# Recognition of a Bacteroidota SDR family oxidoreductase by a minibinder

The target was an SDR family oxidoreductase from Bacteroidota.

Target sequence: MKKRILLFGANSFVAKEFISSCRDRYEVVPVYRNNPAPALNLDFTDSSAIAGFTAALEGTFSDLVFLQGINPSMGVKDITEEHFLRMMKVNLSTPVLLLAAMQDKIETGGSVVMVSSVAKRKGSYDPSYAAAKAGLTGLMLSLANGYPALRFNLVSLGLVEGSPVFNGMTDDFRARHAARMQNGTFIKASNVVSVIAQLIDNENLNRTDIAIDGGYN

Starting binder: GFEELLKEFEKSDNGDAASVMKLGKKLEDKYKEAEKKGDKEEAEKFRKLLERYEKKAAEVLENII

Predicted structure:
């Protein structure tokens, strides 16, 4: 019997790989930001939409996977309070609100996977992005304390080949990032998905953060 | 064309990383296009603009991930 996975951020590059490579392994229910009907949508900038979203969900889910994230990158000297709070909402706090609103729709013994970044330990051009991603560790541990029937884990990503950020870079900037890894190899979405699937299926993985960043220094 | 992208580059600002990030691949593609056509004058214009872009954008793009 297949696990039923609620996948947030389904428009993301990694999410597309997850859906494609795991279609025979899981029943994946994708959540988009603003796809045409009949797509299931939730805009993480709009917390007032959570109640309606959860009321419309059918059945229960074994696992939740949060792949959404934004990095419009506002520089340190230009950060506004509005930008900072928006970044916190999308990249950090909305999973908390969702879990509270839908806890009766999550099966006992299930799990939650969230996505952090190498920025949590290296910083980022946008300090709100780095702060949000760093905050996921504390958030994960607090959620695990509050929902002891569930497992909570992170994956922390480096630069994923084929991602919008990667695709926007010149060859020179890609090379600068490659030089910060021992083998010069960018992160493959398929390898990220492989780890996420292990976190879903392995009941002994709990409260952990798996770095998939090629040893990025 | 070149004049349009030059204006976009001059308006780009590291304080708005999106303005910087959307230019790199565009400029590189135009440079490669000009080289493929054998248009040496156009290729040199984009090569010089790419050099300016890479110097300007380094702080953002080296620290984006």

Every structure and binding effect described here was computed, not measured.

## Helices 2 and 3 and the C-terminal tail

With E54L introduced in binder helix 3, predicted affinity fell, and no reliable pose emerged. The glutamate had hydrogen-bonded to target T170 and rested against D172 and F173. Leucine removed a like charge near D172 but could not make the hydrogen bond, suggesting that this site suited a polar group.

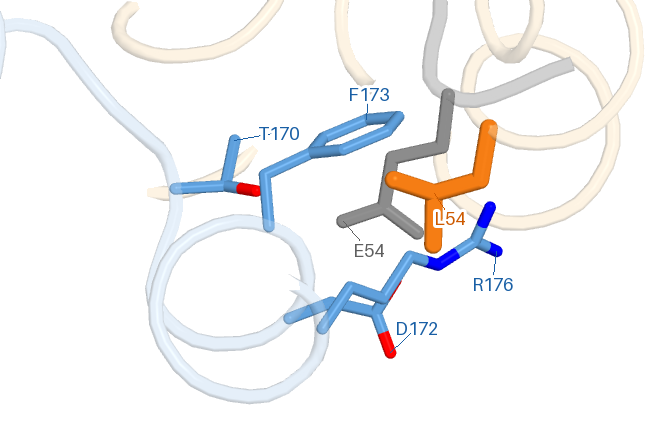
E54L beside target T170, D172 and F173, with the old side chain gray, the new one orange and target residues blue. Only one of the repeated predictions is pictured each time, with dashes for its possible hydrogen bonds; the discussion ignores those that don't recur across predictions.

Per the model, E28L, K32R, V60P and N63Y together probably impaired recognition severely. In the parent, the best design so far, E28 and K32 had held target D171 by a hydrogen bond and a salt bridge, while V60 and N63 met Y125. The variant's placement was uncertain. Proline may have distorted helix 3, but no edit could be singled out.

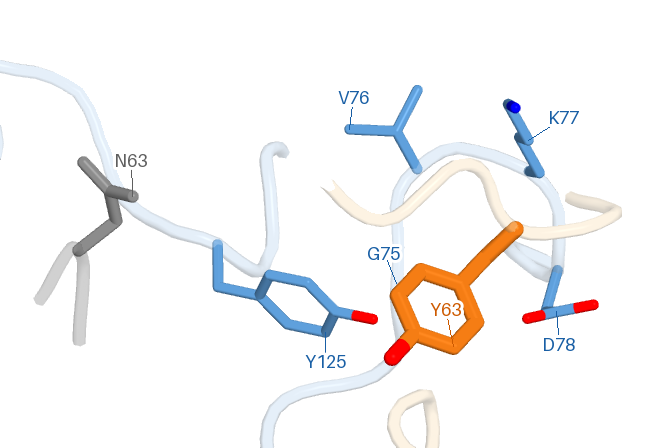
N63Y overlaid on the parent's pose, near target K77, D78 and Y125.

Once L61I was introduced in helix 3, the design became a tighter binder in the model, and the new parent. Isoleucine kept leucine's packing on target F173 and backbone hydrogen bond to H177, and also reached M169. Its branching apparently fitted this nonpolar patch better, although binder I65 lost touch with target V118.

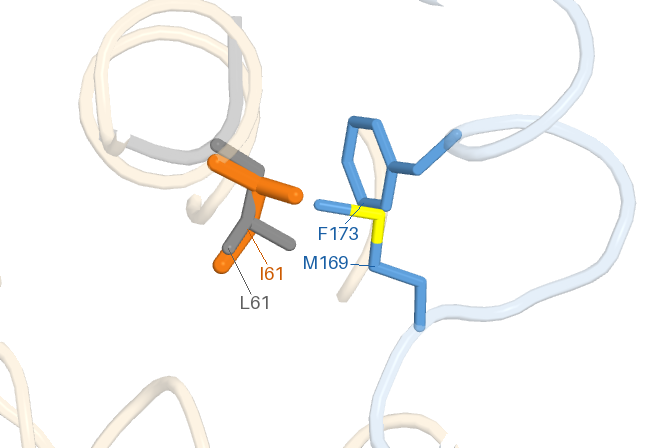
L61I against target M169 and F173.

I65S at the binder's C-terminus was predicted to disfavor binding strongly, leaving no dependable pose. Isoleucine had nestled against target L159, H177 and Y216 while its backbone hydrogen-bonded to S117 and A119. Small, polar serine probably could not fill that pocket.

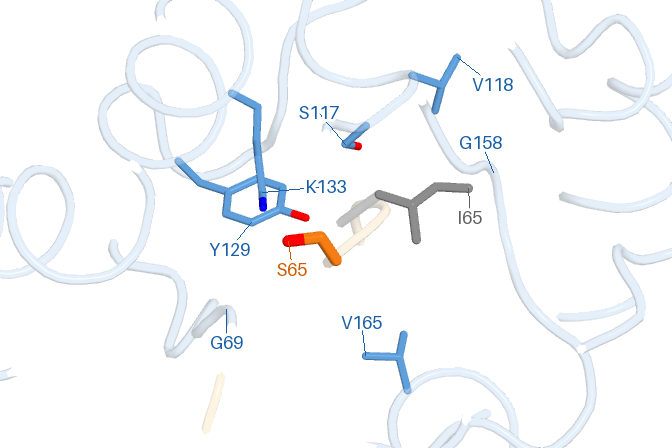
I65S overlaid on the parent's pose, near target S117, V118 and V165.

## The loop before helix 2 and the face of helix 3

With D16E introduced in the binder loop, modelled affinity dropped. Aspartate had only grazed target S73, whereas the longer glutamate lay against P72 and M74 and formed a salt bridge with R86. Binder A17 and A18 gained contacts with target P72, but N14 lost its hydrogen bond to Y125 and M21 its packing on V165. The rearrangement seemingly cost more than the bridge repaid.

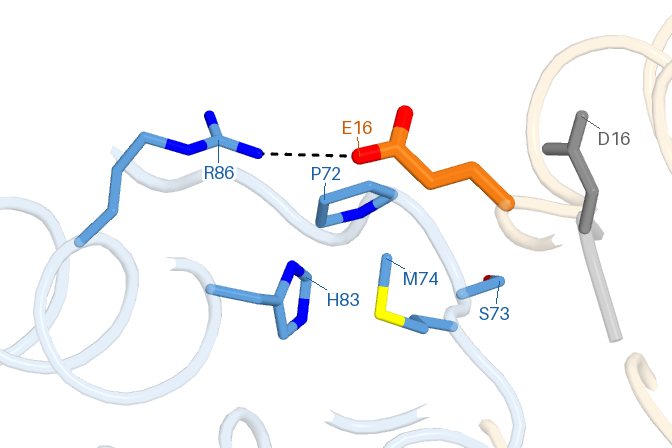
D16E among target P72, M74 and R86.

According to the model, A58W in helix 3 probably impaired recognition. Alanine had touched target F173, and tryptophan extended to R176 and H177 as well. Binder E62 gained a salt bridge with target R180 but no longer packed on F173 or R176, and A17 lost its hydrogen bond to S73. The large ring may have displaced useful contacts.

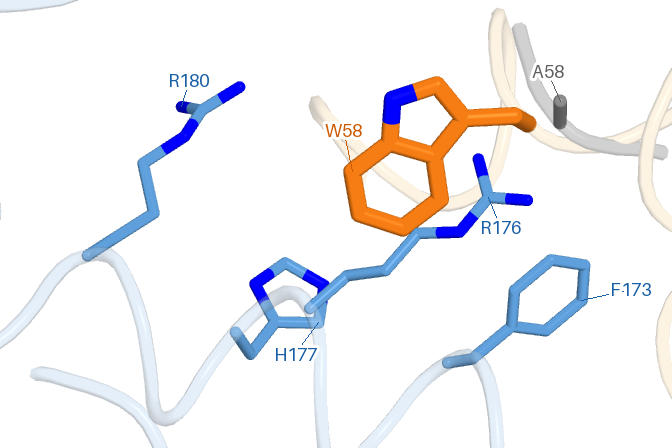
A58W beside target F173, R176 and H177.

Once G15I was introduced in the loop, the predicted binding was neither tighter nor weaker, and the parent stayed. Glycine's backbone hydrogen bond to target G75 gave way to a glancing contact with Y125, and binder N14 and A17 lost hydrogen bonds too. Gains by binder N63 at target S124 and I65 at V118 may have compensated.

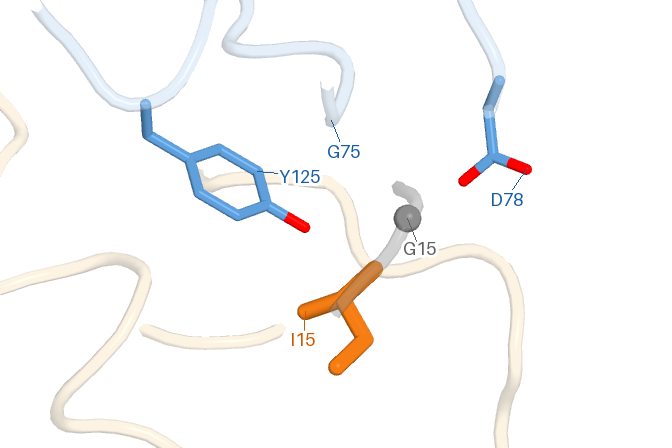
G15I near target G75, D78 and Y125.

D16N likewise had a neutral influence on computed binding and was not kept. Asparagine brushed target P72 and S73, engaging little more than aspartate had, so the charge here seemed dispensable. The same S124 and V118 contacts appeared, without evident benefit.

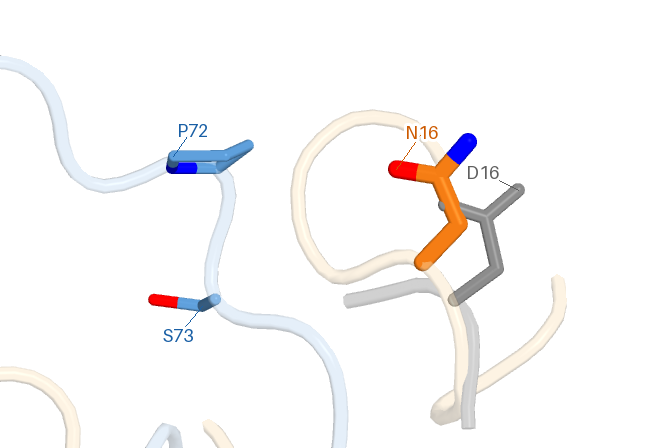
D16N beside target P72 and S73.

## The tail and the contacts around helix 2

With A17H, K32Y, I64L and I65M introduced, predicted affinity fell steeply and the pose became uncertain. A17 had sat against target S73 and Y125, K32 had paired with D171, I64 had skimmed V165 and its surroundings, and I65 had filled the pocket by Y216. Crowding at 17, the forfeited salt bridge or a reshaped tail could each have contributed.

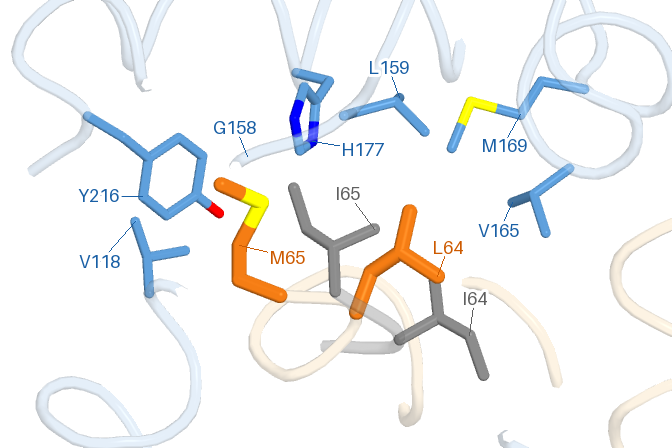
I65M and I64L near target L159, V165, H177 and Y216.

Per the model, G15K probably enhanced recognition, and it was carried forward. Lysine made only faint contact with target S73, and the backbone hydrogen bond to G75 disappeared. Binder I65 regained target V118 while N14 and A17 lost contacts, but the neutral G15I had done the same. The contacts therefore did not explain the gain.

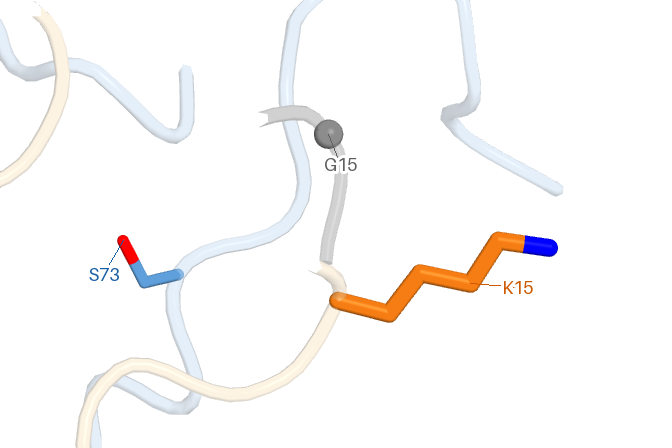
G15K near target S73, with the old binder overlaid on the new pose.

Once E28N was introduced in helix 2, the design became a much weaker binder by prediction, with no trustworthy pose. Glutamate had leaned on target T170 and hydrogen-bonded to the backbone of D171, despite their like charges. Asparagine, shorter and neutral, plausibly could not sustain that bond.

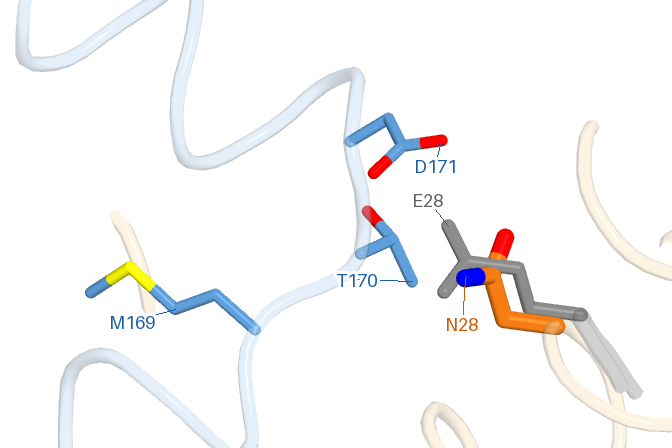
E28N near target M169, T170 and D171.

## Helix 3 along target F173

Y53N was computed to disfavor binding heavily, and the binder's position could not be settled. Tyrosine had packed against target F173. A small amide offered far less nonpolar surface, probably too little to cover that ring.

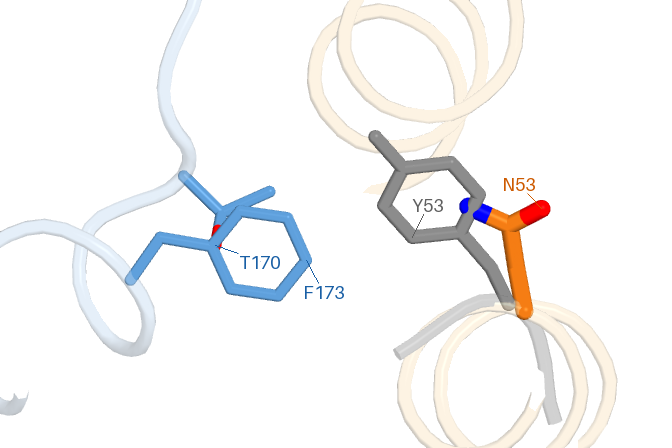
Y53N near target T170 and F173.

With I61D introduced, modelled affinity fell sharply and no convincing pose remained. Isoleucine had lain against target M169 and F173. Aspartate would have put a charge where leucine and isoleucine both fitted, presumably losing their packing and paying to shed water.

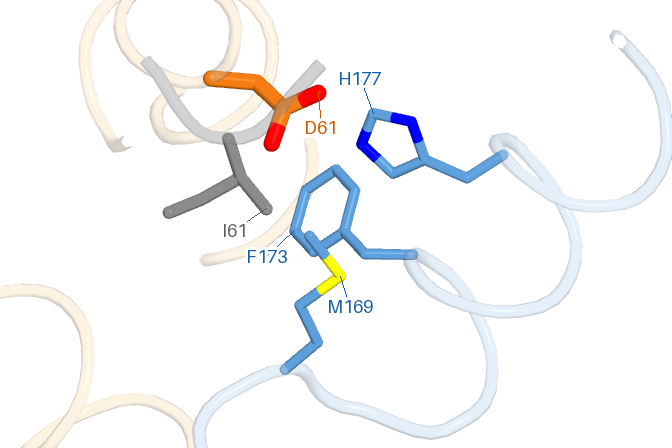
I61D overlaid on the parent's pose, near target M169, F173 and H177.

In the model, E62D probably enhanced recognition, and the variant became the parent. Aspartate preserved the salt bridge with target R176, the packing on F173 and the backbone hydrogen bond to R180, giving up only packing on R176. A shorter side chain may have held the bridge at less cost in flexibility, though no new contact accounted for the gain.

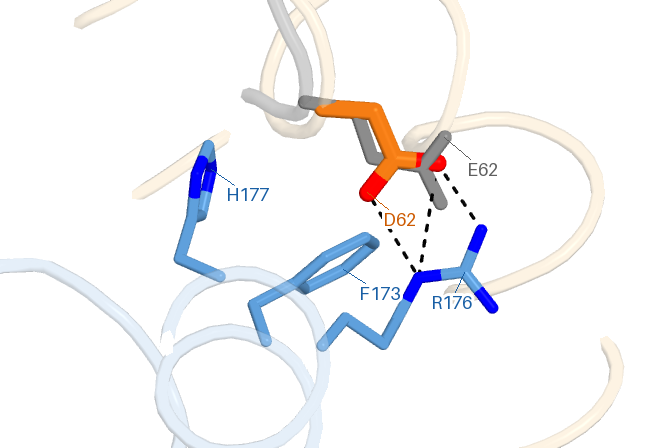
E62D beside target F173, R176 and H177.

## The interface from loop to tail

Once N14L, A18Q, E54H and I65L were introduced, the design became a tighter binder by prediction, and all four were retained. E54, which by then packed only on target F173, became a histidine that also hydrogen-bonded to T170 and packed on T170 and D172, relieving a like-charge pairing. L65 kept isoleucine's pocket contacts and added a backbone hydrogen bond to target S117. L14 gave up asparagine's hydrogen bond to target Y125, and Q18 made no lasting contact. Histidine was a plausible contributor, but its effect was not isolated.

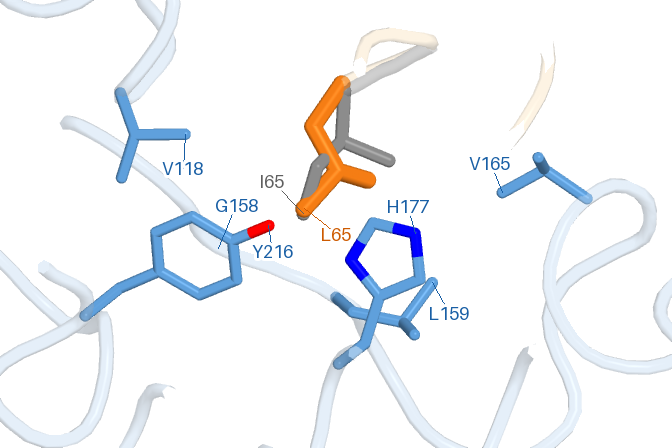
I65L among target V118, L159, H177 and Y216.

K15S, E59H, V60A and L65I jointly disfavored binding in the model and were discarded. In the parent, K15 formed a salt bridge with target D78; serine kept only the packing there. H59 and A60 still met target Y125, while I65 traded V118 for V165. Binder A17 and Q18 gained contacts, but H54 and D62 lost some packing. The missing bridge may have mattered, though this step could not separate the edits.

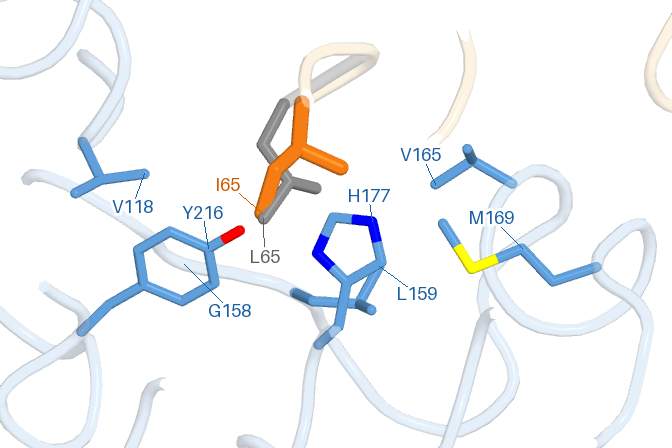
L65I among target V118, L159, V165 and Y216.

With M21N, Y53V, D62W and I64S introduced, predicted affinity plunged and no reliable pose was found. M21 had covered target V165, G168 and M169, Y53 had met F173, D62 had paired with R176, and I64 had rested on V165. Shrinking nonpolar side chains while removing a salt bridge probably undermined several sites at once.

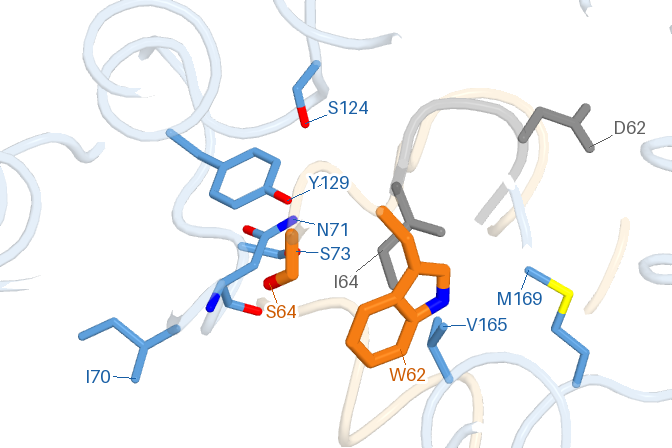
D62W and I64S overlaid on the parent's pose, near target N71, S124, V165 and M169.

## The assembled interface

The best design carried N14L, G15K, A18Q, E54H, L61I, E62D and I65L. It was predicted to bind far better than the starting binder, with a confidently modelled interface.

Final binder: GFEELLKEFEKSDLKDAQSVMKLGKKLEDKYKEAEKKGDKEEAEKFRKLLERYHKKAAEVIDNIL

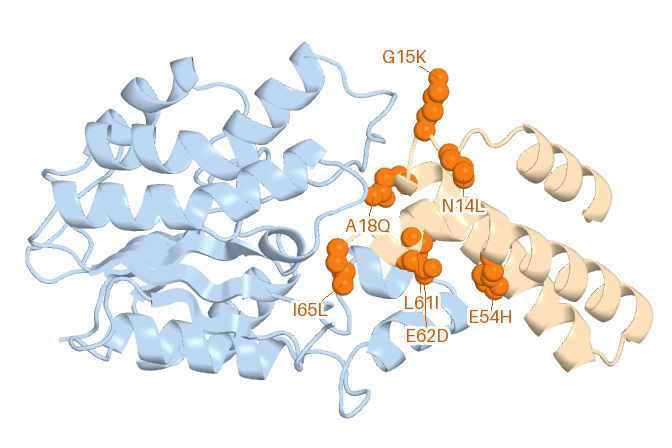
The whole final complex, with the target pale blue, the binder pale orange and side chains that differ from the start as orange spheres.

The predictions favored nonpolar coverage of target M169 and F173, with an aromatic residue at binder position 53 and isoleucine at 61, and leucine or isoleucine at 65 against target L159, H177 and Y216. Binder M21 and I64 covered target V165, and positions 59, 60 and 63 met Y125, though none was tested alone.

Around this core, the models favored glutamate at 28 for the backbone of target D171, aspartate at 62 for R176, and lysine at 15, which ultimately paired with D78. The best design also placed K32 against target D171 and a hydrogen-bonding histidine at 54 against T170. The predictions argued against small polar or charged replacements at 53, 61 and 65, asparagine at 28 and leucine at 54. They also disfavored tryptophan at 58 and glutamate at 16, where new contacts came at the expense of existing ones.